Student: The target is a tetratricopeptide repeat protein from Planctomycetaceae: MAAEDQIYDEALKLKEAGDIEAAVAKWFEGIELNPNHAITHSALAVHLHRLGRKEEAVKHAKRVTEIEPNDAFSFTQLSVICQRCGLIPEAEEAMARAHMISGHRH

The starting design is a 91-residue minibinder: SSKEMAEKLLKEVEEAKEKNGDEKYYFIIKNLIEAWGSDDEEKKKEIMKKLEEEAKDDPELKKIVKIYQILDDDELFKLFFQSLIEDFKNR

This is the structural model for those sequences.
């Protein structure tokens, strides 16, 4: 099991125990080890927003779309985070991208 | 409620299954939606244990389970499940 996956699992347990600040700190350790660990960026986007760290949450949600540009859910997540942060044009663009990926072929 | 939304999503999954033979993907989606819609914490834990075992050797399925585990918001859950169902229809 890769070290960043172990760190991710430890952070998840902290989150499940209700210690969101500790979970976020642990996920940041994982990003230091592997800056391209998409699932950790996704977790940070959700939980940094939950902590009120909105600009950081947007940054990490954007990072997921860069690592996995063909994953519709990465853009859906970015859209929701942007919308909640008041970045409406960005939210609309991300959702359009998500729909394009999901419904690419008709 | 998540229970009502889960019931609706499960109907969509069953409809998609009629035309798709990917049993592993079906198993993962169905059980995640059932866990999300359940009020029974013991049942939720049992489901997640089963899914982690089923997904352990499949990176795509592991990712799906891991995303479920980080979500903390019914809107994100609903959108996540809708995305999974759409992917299932295209498999």
């Amino acid at each position: 099991m890769a070290a960043e996956d172990q760190i991710y699992d430890e952070a998840l347990k902290l989150k499940e125990a209700g210690d969101i600040e500790a979970a976020v700190a642990k996920w940041f350790e994982g990003i230091e080890l592997n800056p391209n660990h998409a699932i950790t960026h996704s977790a940070l986007a959700v939980h940094l927003h939950r902590l009120g760290r909105k600009e950081e949450a947007v940054k990490h949600a954007k990072r997921v779309t860069e690592i996995e540009p063909n994953d519709a859910f990465s853009f859906t997540q970015l859209s929701v985070i942007c919308q909640r942060c008041g970045l409406i044009p960005e939210a609309e663009e991300a959702m359009a991208r998500a729909h394009m990926i999901s419904g690419h072929r008709h | 409620s998540s229970k009502e939304m889960a019931e609706k999503l499960l109907k969509e999954v069953e409809e998609a299954k009629e035309k798709n033979g990917d049993e592993k993907y079906y198993f993962i989606i169905k059980n995640l939606i059932e866990a999300w819609g359940s009020d029974d914490e013991e049942k939720k834990k049992e489901i997640m244990k089963k899914l982690e075992e089923e997904a352990k050797d499949d990176p795509e399925l592991k990712k799906i389970v891991k995303i479920y585990q980080i979500l903390d918001d019914d809107e994100l859950f609903k959108l996540f499940f809708q995305s999974l169902i759409e992917d299932f229809k295209n498999r």

How does it sit?

Tutor: Every structure and effect on binding here comes from computation, not from measurement. On the binder's helix 4, K63 pairs with target E68 and D71, K66 pairs with target D5, and I67 and I70 cover a patch including target Y8, I39 and A43. In the following loop, D72 and D73 form salt bridges with target R50 and R84. Helix 5 lays L76, L79 and F80 against target V80, T76 and F73, respectively.

Student: Call the best design so far the baseline. What does K66->I + I70->Y do?

Tutor: By the model, this mutant is far less likely to bind. The binder shifts pose: I66 loses the salt bridge to target D5, and Y70 leaves target Y8, S42 and A43 for the area around H49 and V80. Tyrosine may be too bulky for the original site, though either edit could be responsible.

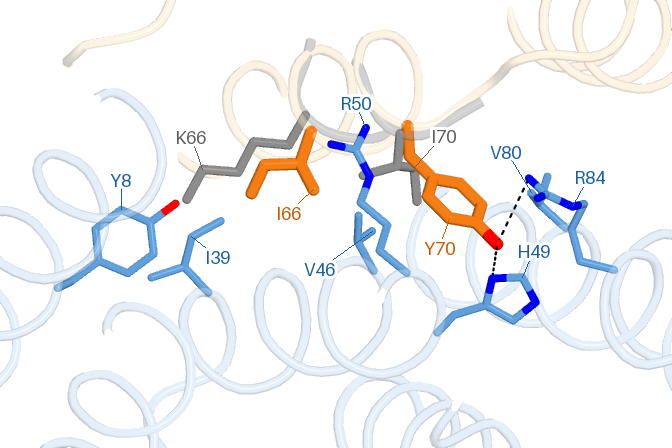
I70->Y + K66->I near target I39, H49 and V80, with the old binder laid onto the new pose, old side chains gray, new ones orange and target residues blue. The close-ups each come from a single predicted structure, whose polar contacts are dashed; the text counts only contacts that most of the models share.

Student: And I70->V + E75->K?

Tutor: The model makes binding less likely. The shorter V70 keeps target A43 and the backbone hydrogen bond with H47, but loses Y8 and S42. K75 trades a salt bridge with target R84 for a hydrogen bond to Q83. Both lost packing and reversed charge could matter.

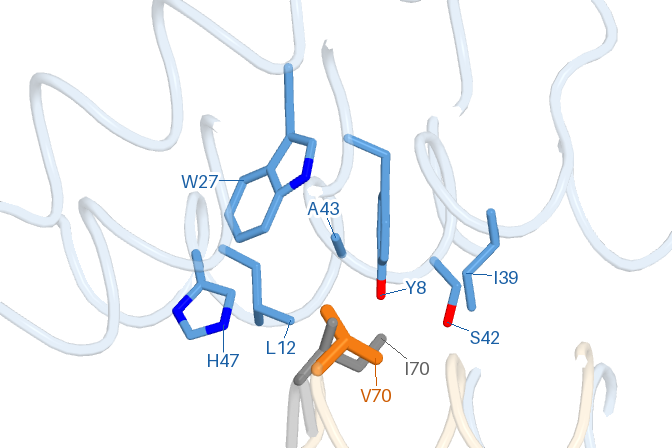
I70->V among target Y8, S42, A43 and H47.

Student: What about R91->K?

Tutor: It is predicted to be about as likely to bind, so the baseline stays. Neither side chain holds a steady contact with the target, and a new hydrogen bond from binder N90 to target H106 brings no evident benefit.

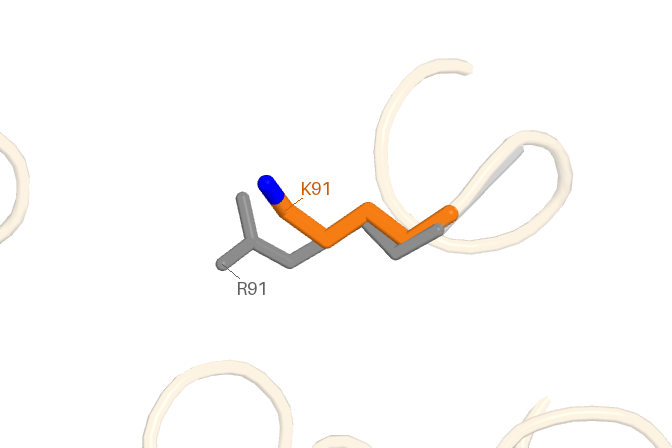
R91->K, with no target residue close enough to draw.

Student: How does Q69->S + L79->H fare?

Tutor: This mutant is less likely to bind, by the model. S69 retains target L12 and K15, and H79 still rests against target T76, so the contacts don't explain the decline.

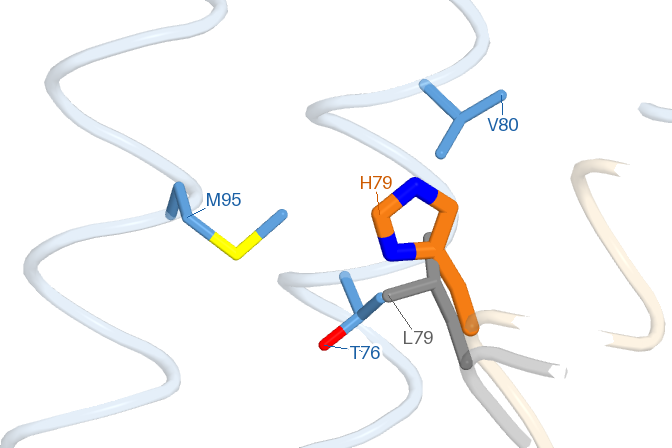
L79->H beside target T76, V80 and M95.

Student: And F77->L?

Tutor: Binding is more likely in the model, and L77 enters the baseline. Neither residue at this helix 5 position steadily touches the target. Elsewhere, binder D72 gains a salt bridge with target K15, while binder I67 loses target F73. The effect seems indirect, perhaps through how the helix settles.

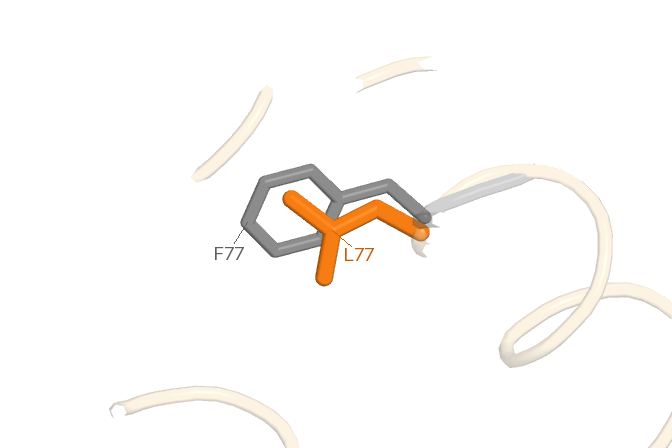
F77->L, with no target residue near enough to show.

Student: What happens with L76->Y + S83->T + L84->A + R91->K?

Tutor: The model rates it more likely to bind, and all four edits carry forward. Y76 stays against target Q77 and V80 and adds a hydrogen bond to Q77, which leucine's side chain cannot make. Where S83 only grazes target F73, T83 nestles against A72 and F73 and hydrogen-bonds to target T76. Binder A84, I64 and I67 also gain contact with target F73. These gains may outweigh placing K91 near the like-charged target R105, but no edit can be credited alone.

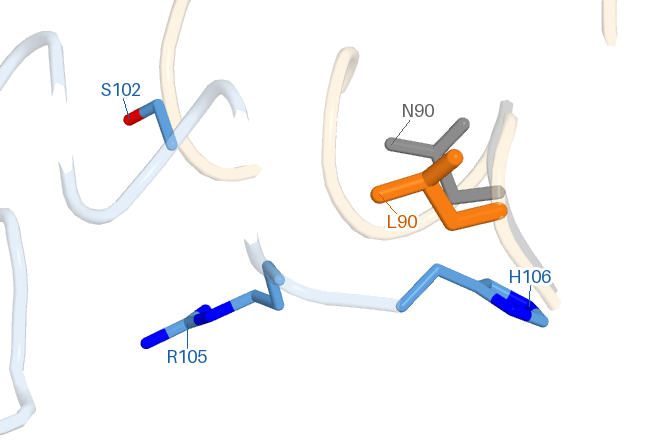
N90->L near target S102, R105 and H106.

Student: And E75->P + F80->M + S83->I + N90->L, taken against the earlier baseline that carries only F77->L?

Tutor: That mutant, which precedes the Y76 one, is far less likely to bind, by the model. P75 loses the salt bridge to target R84, and proline may disturb helix 5. M80 still meets target F73, I83 gains packing against target A72 and F73, and L90 replaces a hydrogen bond to target H106 with packing against R105 and H106. The cause cannot be isolated, and the Y76 design is the one that continues.

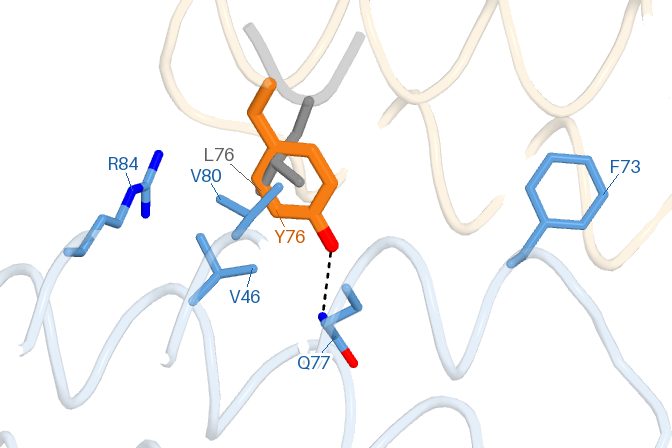
L76->Y beside target Q77 and V80.

Student: From there, what does I64->T + D87->E do?

Tutor: It leaves the design far less likely to bind, according to the model. The smaller, polar T64 nearly loses target F73. E87 keeps aspartate's hydrogen bond to target S102 and salt bridge with R105, and also reaches A72. That suggests the lost hydrophobic contact at binder position 64 is the larger problem.

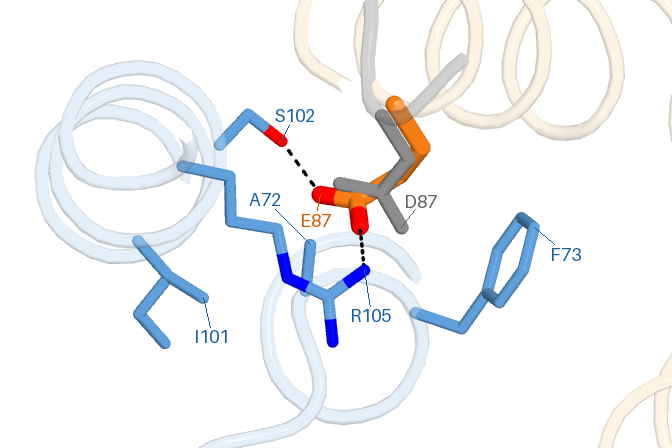
D87->E near target A72, S102 and R105.

Student: And I67->L + D87->E?

Tutor: This one is more likely to bind, by the model, and becomes the baseline. L67 spans target I39 and F73, where I67 reaches only F73, although binder I70 loses target Y8. E87 makes the same contacts as in the previous mutant, so the contrast points to hydrophobic packing from helix 4 as the difference.

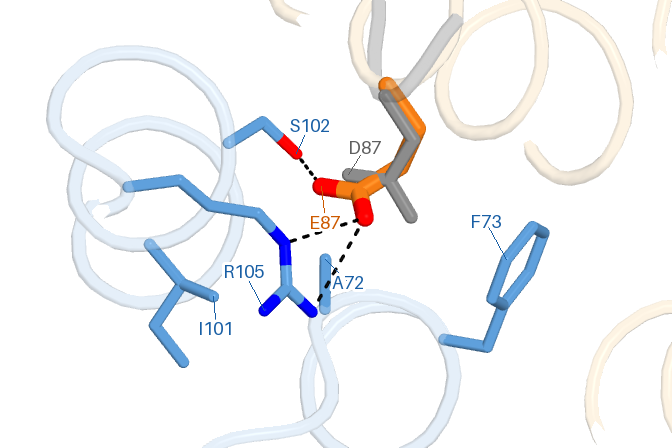
D87->E near target A72, S102 and R105.

Student: What about D72->S + L79->M + T83->S + E86->S?

Tutor: Predicted binding becomes far less likely. S72 gives up the salt bridge with target R50, and S86 the hydrogen bond to target H99. M79 moves from target M95 to V80, while S83 keeps its bond to target T76 but loses A72. Serine's short reach may cost something at several sites together.

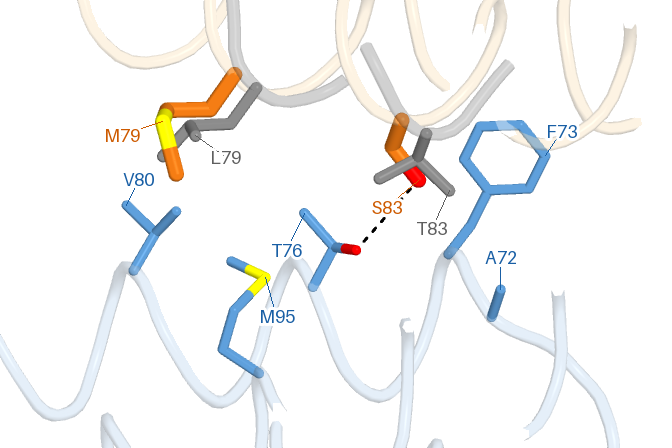
T83->S + L79->M with target A72, T76, V80 and M95.

Student: And Y25->E + L71->V + E86->A + E87->Q?

Tutor: The model finds it about as likely to bind, and the baseline holds. Binder positions 25 and 71 lose only glancing contacts. A86 loses its bond to target H99, and Q87 its bonds to target S102 and R105, while binder N90 gains target G103. Those polar links therefore look dispensable.

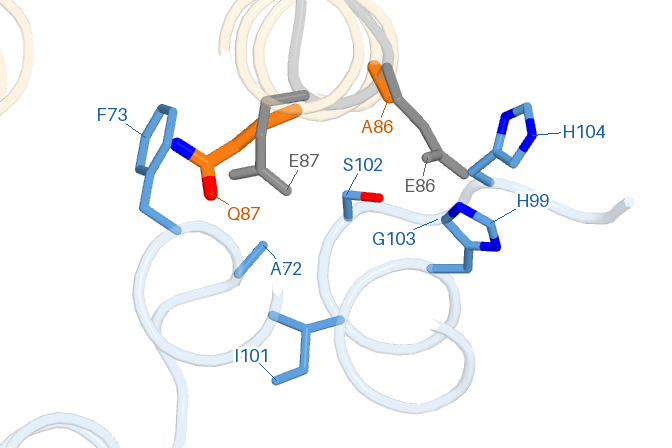
E87->Q + E86->A near target H99, S102 and G103.

Student: What does E87->I do alone?

Tutor: The predicted likelihood of binding hardly changes, so E87 stays. I87 lies against target F73 and S102 without the salt bridge to R105, and binder E86 and N90 pick up target G103. New packing may offset the lost charge pair.

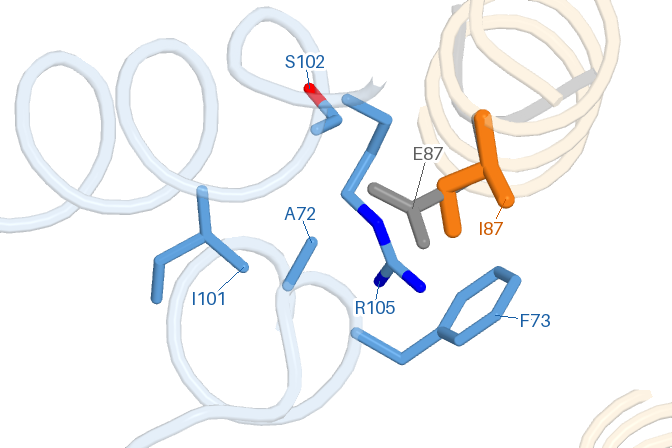
E87->I beside target F73, S102 and R105.

Student: How about I64->K + K66->Q + L67->V + L79->V?

Tutor: By the model, it is far less likely to bind. K64 loses target F73 and V67 loses target I39, which Q66 still touches. V79 shifts from target M95 to T76. Binder A84 also leaves target F73, and binder E87 loses its polar bonds and approaches the like-charged target D71. Thinner hydrophobic cover is a plausible cause, in line with the T64 mutant.

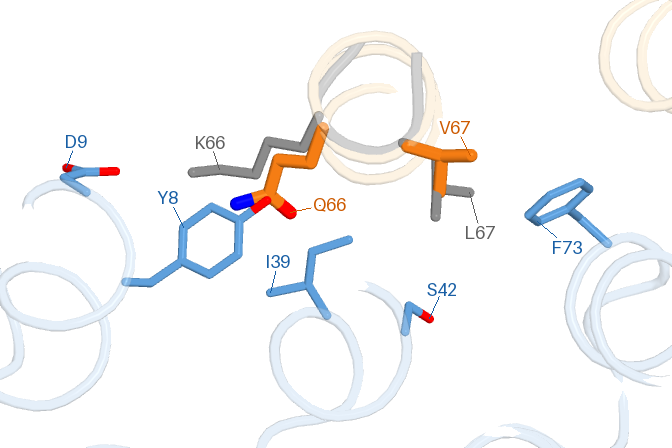
K66->Q + L67->V near target Y8, I39 and F73.

Student: And V13->L + E54->K?

Tutor: Binding is about equally likely in the model, and neither edit is kept. These positions, on binder helices 1 and 3, have no lasting target contact before or after.

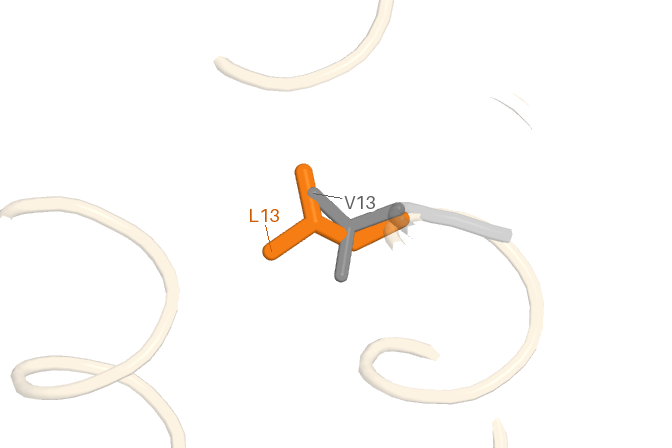
V13->L, with no target residue within drawing range.

Student: What about F80->M + E86->Q?

Tutor: The model judges it less likely to bind. M80 still touches target F73, while Q86 keeps target S102 but loses H99. Since the A86 mutant tolerates that loss, suspicion falls on methionine, which may fit the target's aromatic ring less well than phenylalanine does.

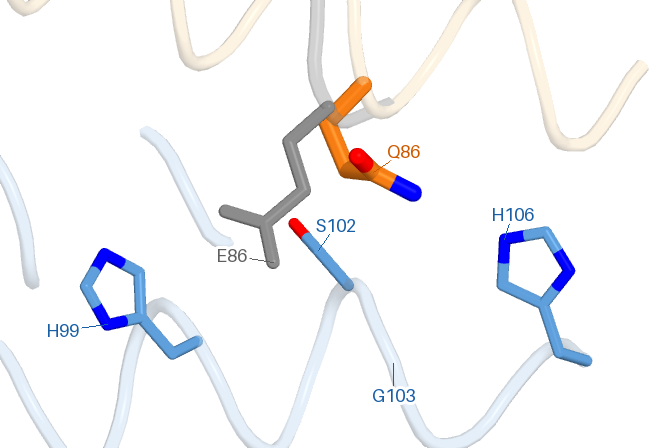
E86->Q near target H99 and S102.

Student: And D73->F + E87->F?

Tutor: This mutant is computed to be less likely to bind. The binder's new F73 touches target H49, V80 and R84 but cannot keep the salt bridge to R84, and F87 merely brushes target S102. Position 87 tolerates losing its charge in other mutants, so the lost loop charge or a poorly fitting ring is the likelier cause.

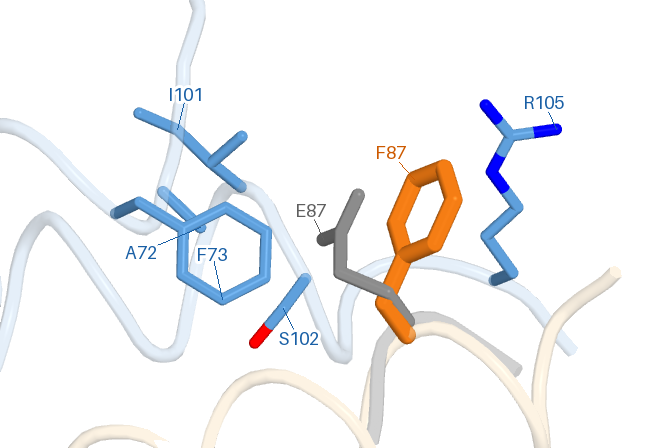
E87->F near target F73, S102 and R105.

Student: Which design is best overall?

Tutor: The one carrying I67->L + L76->Y + F77->L + S83->T + L84->A + D87->E + R91->K. By the model, it is far more likely to bind than the start, with a confidently predicted interface: SSKEMAEKLLKEVEEAKEKNGDEKYYFIIKNLIEAWGSDDEEKKKEIMKKLEEEAKDDPELKKIVKLYQILDDDEYLKLFFQTAIEEFKNK

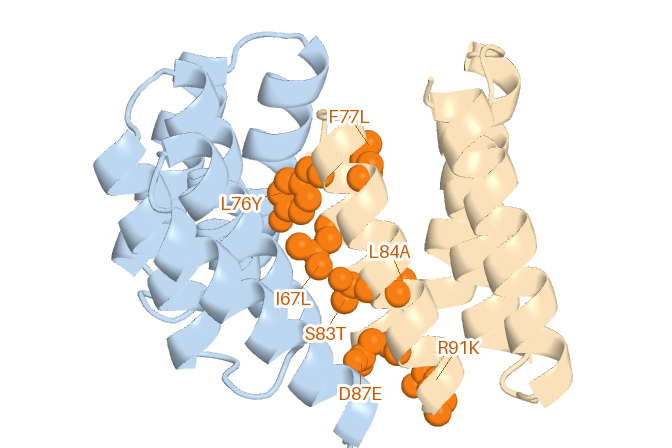
The final complex, with the target pale blue, the binder pale orange and side chains that differ from the start as orange spheres.

Student: So what does this target want from a binder?

Tutor: The predictions favor hydrophobic cover over target F73 and I39, supplied by binder I64, L67, F80 and A84, with I70 fitted against target S42 and A43. They favor acidic loop residues at 72 and 73 facing target R50 and R84, side chains that both pack and hydrogen-bond at Y76 and T83, and leucine at 77. Binder K63 keeps its salt bridges but is untested, while 86 and 87 accept some variety. Most edits come in groups, so the cautions are inferences: avoid polar residues at 64, smaller or much bulkier ones at 70, methionine at 80, lysine or proline at 75, and removing the loop's negative charges.